Reading a nanobody interface with the flagellar brake protein YcgR

The target is YcgR from an unclassified Candidatus Hydrogenedentes, possibly a single domain of it: MEKRKLPRHSVGGSLKAAIKSLLGRDPDMPEIIRANVLDLSHGGAGLCVEVVSCHPYQPGNPIFIEIKLANGTLIGSEGEVKWTRPLPDQTGYQLGVQFKKIDNQDKVRLHKFLNELDKKRVKG

The starting binder is a nanobody: QVQLVETGGGSVQAGDSLTLSCAASERNSRIHVMGWYRQVPGKEREPVAALSVSFGKTNYADSVEGRFTISRDNAKNTMYLRMSSLKPEDTAVYYCAAFQLGLFEPQLRYWGQGTQVTVSS

The site includes target strands carrying Lys16 to Lys20, Phe64 to Glu66 and Glu78, along with a loop from Leu22 to Asp28. All three of the binder's CDR loops and part of its framework touch the target. Residues are numbered sequentially along each chain, not by an antibody scheme. Every structure and binding effect here is computed, not observed. Each variant mutates the best binder so far, called the parent, and is compared with it.

We begin with Arg109 to Asn in CDR3. The arginine lies against target Asp28, forming a salt bridge and a hydrogen bond to its backbone. According to the structural model, binding is about the same, so the parent stays. Asparagine hydrogen bonds to Asp28, which suggests that a neutral polar partner can serve here.

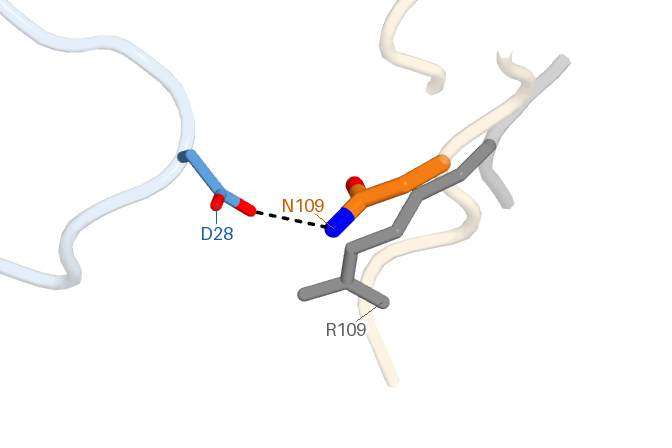
Arg109 to Asn beside target Asp28, with the old side chain gray, the new one orange and target residues blue. Throughout, dashed lines are the polar contacts of just the one model drawn; the text goes by what most predictions agree on, which may be fewer bonds.

His32 to Arg changes a CDR1 residue that rests on target Phe64 and Glu78. Checked in silico, it looks like a large downgrade. Arginine keeps both contacts and adds a salt bridge to Glu78, while binder Ser29 loses its backbone hydrogen bond to target Lys101. The long side chain may fit poorly, though the contacts do not fully explain the loss.

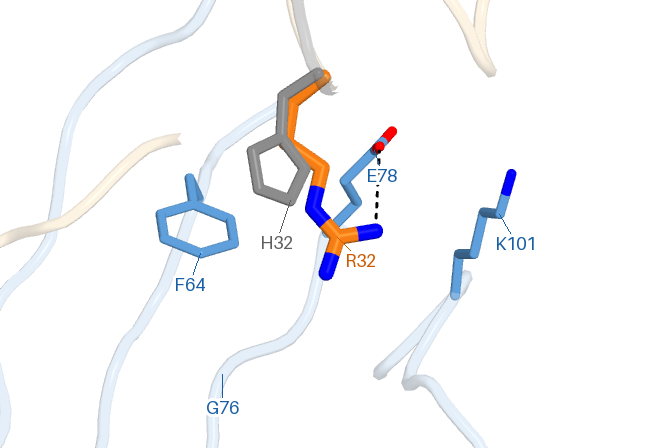
His32 to Arg, with target Phe64, Glu78 and Lys101.

Phe99 to Val, in CDR3, replaces a ring that covers target Pro27 and Asp28. This appears to impair predicted binding severely. Valine reaches only Pro27, and among other shifts, binder Arg109 loses its packing and backbone hydrogen bond with Asp28. The ring probably helps seat this target loop for its neighbors.

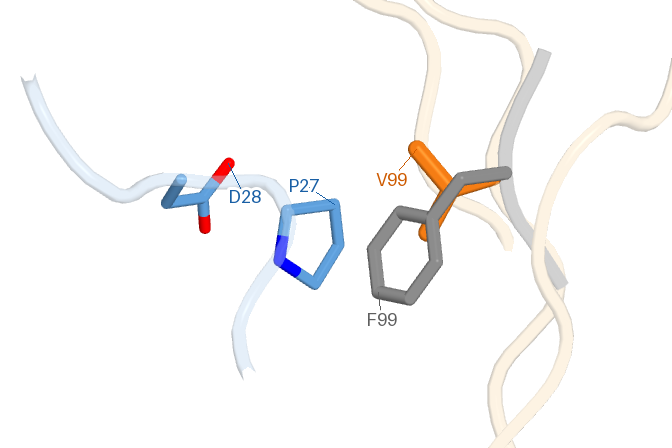
Phe99 to Val, with target Pro27 and Asp28.

Arg109 to Tyr returns to the binder's salt bridge with target Asp28. The model predicts much weaker binding and cannot place the variant reliably. Since asparagine is tolerated, lost charge alone is an unlikely cause, and the bulky, rigid ring is the better suspect.

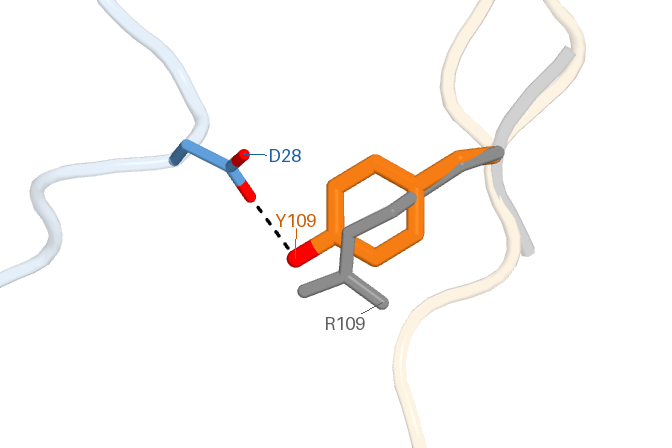
Arg109 to Tyr, with target Asp28.

Val33 to Ala shortens a CDR1 side chain that touches target Pro27. In silico, this is a major downgrade, and no dependable pose emerges. Proline offers a nonpolar ring to pack against, and alanine may be too short to reach it.

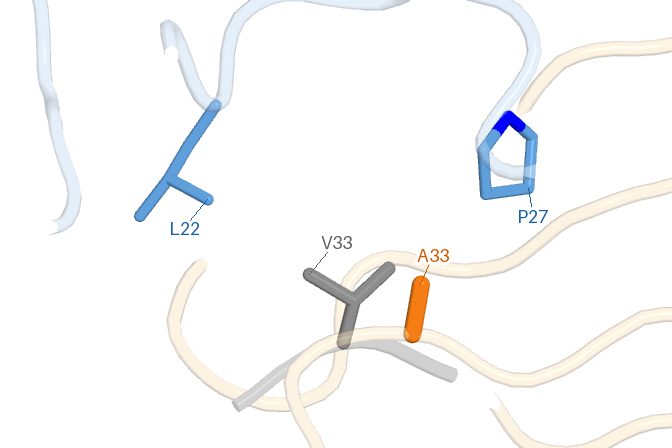
Val33 to Ala, with target Leu22 and Pro27.

Phe104 to Lys alters a CDR3 residue that spreads across target Lys16, Ala17, Ala18, Glu66, Lys68 and Leu74, with a backbone hydrogen bond to Glu66. Predicted binding appears to fall sharply, and the binder's position becomes uncertain. Lysine presumably cannot replace the flat hydrophobic face, and it would bring positive charge near two target lysines.

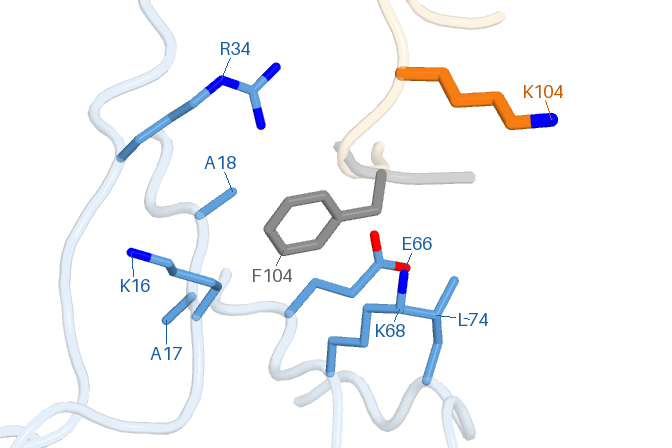
Phe104 to Lys, with target residues including Lys16, Ala18, Glu66, Lys68 and Leu74.

Leu101 to His, also in CDR3, changes a side chain lying on target Phe64. According to the model, binding decreases greatly. There is no trustworthy pose to inspect, but a polar imidazole is plausibly a poorer partner for this nonpolar spot than leucine.

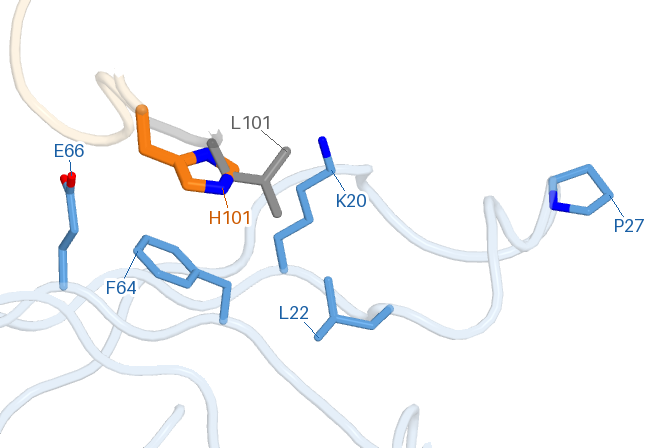
Leu101 to His, with target residues including Lys20, Phe64 and Glu66.

Next is Leu103 to Phe. This CDR3 leucine nestles among target Ala18, Ile19, Lys20, Ile32, Phe64, Ile65 and Glu66, and its backbone hydrogen bonds to Glu66. The computed result is a steep downgrade, with no convincing placement. Phenylalanine is hydrophobic too, so the likely trouble is its size and shape in a closely surrounded space.

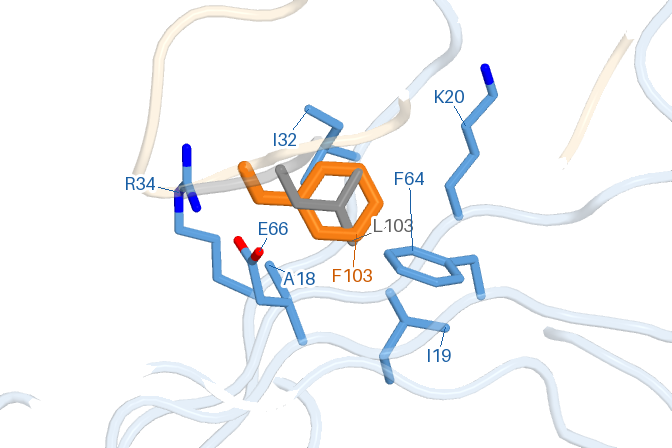
Leu103 to Phe, with target residues including Ala18, Ile32, Phe64 and Glu66.

Gly102 to Asp adds a side chain where CDR3 only grazes target Phe64 and Glu66. It appears to impair predicted binding badly, leaving the pose unresolved. Repulsion between the new carboxylate and Glu66 is a reasonable guess.

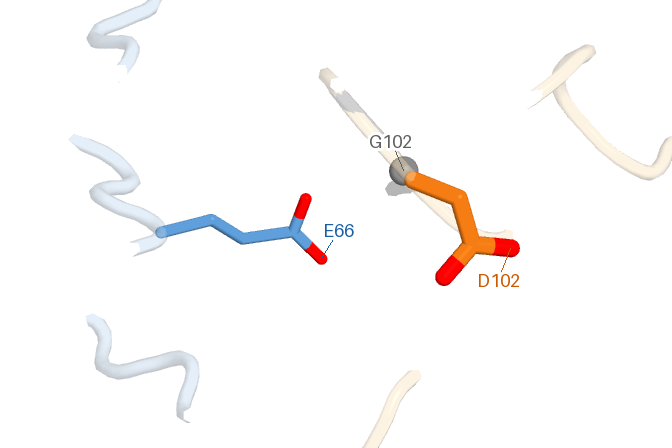
Gly102 to Asp, with target Glu66.

Leu103 to Ser puts a small polar residue in place of the leucine held by target Ala18, Ile32, Phe64 and their neighbors. The model predicts far weaker binding, again without a reliable pose. Serine would leave that space largely empty. Together with the phenylalanine result, this suggests a need for both hydrophobicity and the proper size.

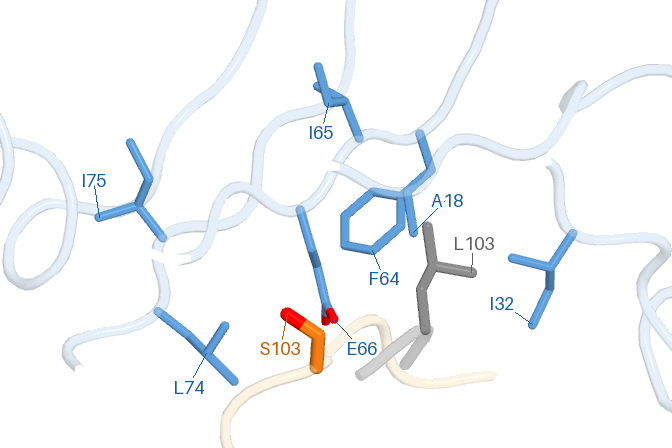
Leu103 to Ser laid onto the parent's pose, with target residues including Ala18, Ile32, Phe64 and Ile65.

Ser54 to Asn changes a CDR2 residue that hydrogen bonds to target Glu78. Checked in silico, it looks like an upgrade, and this variant becomes the parent. Asparagine keeps the hydrogen bond and also packs against target Glu78 and Lys101, although binder Ser29 loses its bond to Lys101. The longer amide probably fills the gap better while still suiting charged surroundings.

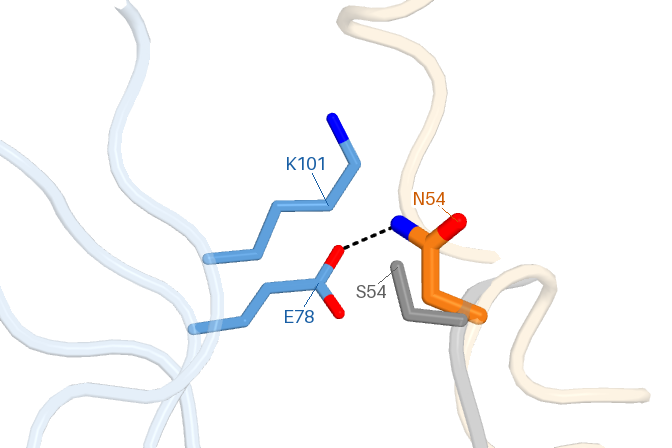
Ser54 to Asn, with target Glu78 and Lys101.

Ser52 to Ala removes a CDR2 hydroxyl from a residue that just brushes target Leu22. This appears to improve predicted binding, so it joins Asn54 in the parent. Alanine lightly touches target Leu22 and Leu23. Binder Ser29 regains its bond to target Lys101, and binder Lys57 picks up target Pro62 and the backbone of Gly60. A methyl group may suit the leucines better, or the benefit may be indirect.

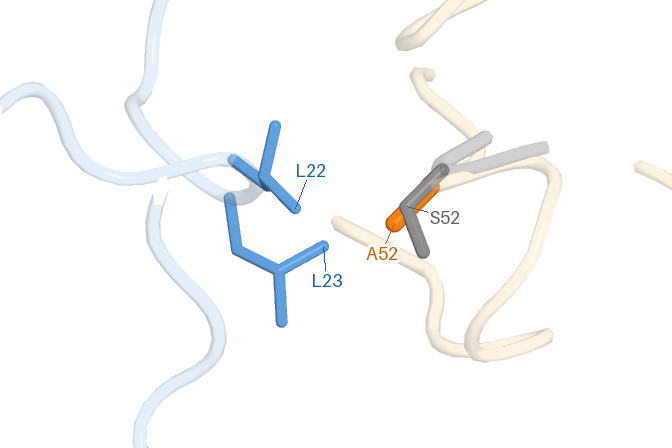
Ser52 to Ala, with target Leu22 and Leu23.

His32 to Ala trims the binder ring that sits on target Phe64 and Glu78. According to the model, binding decreases, and the parent is retained. Alanine still touches Glu78 but misses Phe64, and a few contacts shift elsewhere. With arginine also unfavorable, histidine seems to offer a compact shape that spans both target residues.

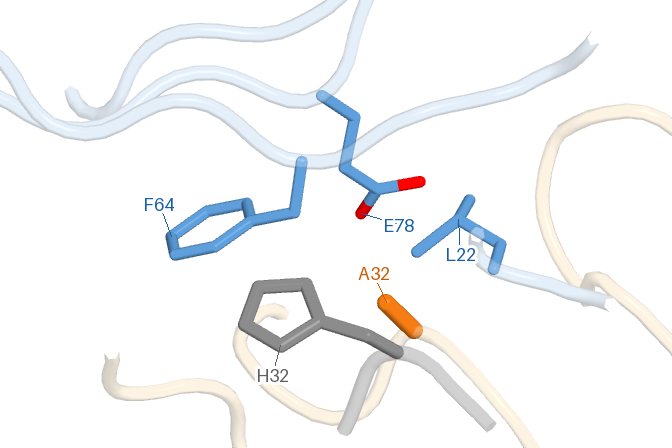
His32 to Ala, with target Leu22, Phe64 and Glu78.

Lys57 to Val, in CDR2, replaces a residue that touches target Leu23 and Pro62 and hydrogen bonds to the backbone of Gly60. In silico it looks like a wash, and it is not carried forward. Valine keeps only the Leu23 contact, so the lysine's other interactions probably contribute little.

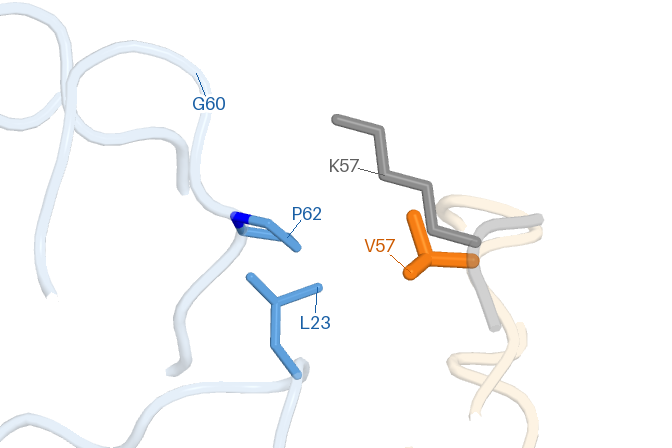
Lys57 to Val, with target Leu23, Gly60 and Pro62.

Another variant combines Ser29 to Asp with Lys57 to Val. The CDR1 serine makes a backbone hydrogen bond to target Lys101, and the lysine has the contacts just described. The pair appears to have little effect on predicted binding, so neither is kept. Aspartate preserves the backbone bond, and valine again touches Leu23. Since valine alone is neutral, the added charge seems to bring nothing.

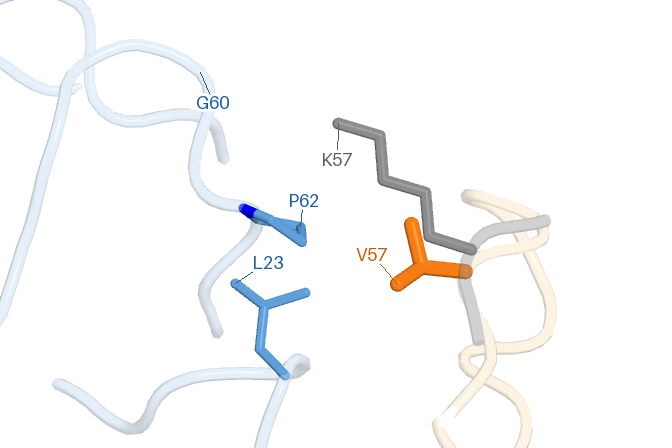
Lys57 to Val in the double variant, with target Leu23, Gly60 and Pro62.

Gln100 to Glu changes a CDR3 residue with no consistent target contact. The model predicts a large decrease in binding. Glutamate makes no steady contact either, and the few shifts elsewhere do not explain the result. The charge might disturb the CDR3 conformation or be disfavored near the target's acidic residues.

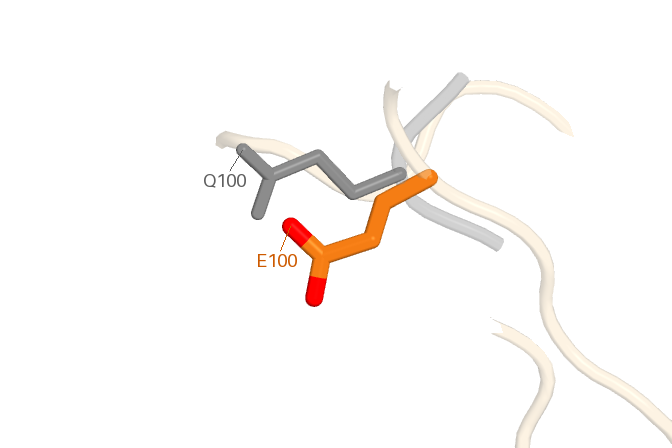
Gln100 to Glu, with no target residue close enough to be drawn.

Gly102 to Arg and Arg109 to Lys come together in CDR3. In the parent, the glycine skims target Glu66 and the arginine grips target Asp28. Checked in silico, the pair looks like an upgrade, and both are kept. Arg102 touches target Phe64 and Glu66 only lightly. Lys109 retains the packing and salt bridge with Asp28 but drops the backbone bond, while binder Leu103 gains a backbone hydrogen bond to target Arg34. Positive charge near Glu66 may help, which would fit the aspartate result at 102, but neither mutation is tested alone and the credit cannot be divided.

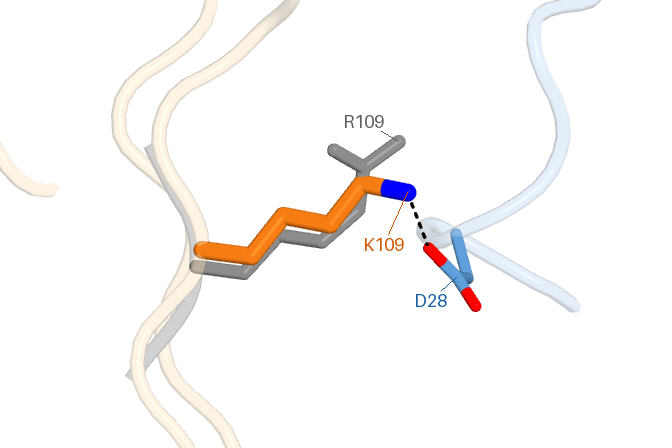
Arg109 to Lys, with target Asp28.

The best design overall therefore carries Ser52 to Ala, Ser54 to Asn, Gly102 to Arg and Arg109 to Lys. It is predicted to bind far better than the start, with a confidently modelled interface.

Its sequence is: QVQLVETGGGSVQAGDSLTLSCAASERNSRIHVMGWYRQVPGKEREPVAALAVNFGKTNYADSVEGRFTISRDNAKNTMYLRMSSLKPEDTAVYYCAAFQLRLFEPQLKYWGQGTQVTVSS

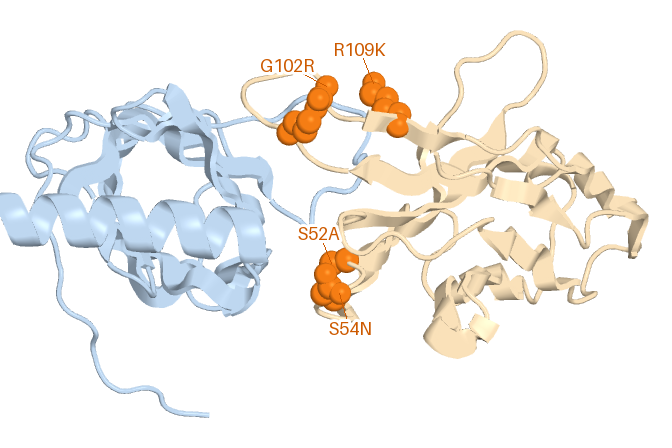
The final complex, with the target pale blue, the binder pale orange and the side chains that differ from the start as orange spheres.

What does this target want? The predictions favor a well-fitted hydrophobic CDR3 on its strands: binder Leu103 among target Ala18, Ile32 and Phe64, Phe104 over target Ala18 and Leu74, and Leu101 on target Phe64. Binder Leu103 and Phe104 also make backbone hydrogen bonds to target Glu66. On the target loop, they favor binder Val33 and Phe99 against Pro27, and a slim polar or positive side chain at binder position 109 for Asp28.

Around target Glu78, the predictions favor histidine at binder position 32 and asparagine at 54, with alanine at 52 beside the target's Leu22 and Leu23. Binder positions 29 and 57 tolerate the changes tried. The predictions argue against shrinking the hydrophobic contacts or making them polar, against aromatic bulk at binder positions 103 and 109, and against acidic residues at 100 and 102. Even a new salt bridge, as with binder Arg32, can come with weaker predicted binding.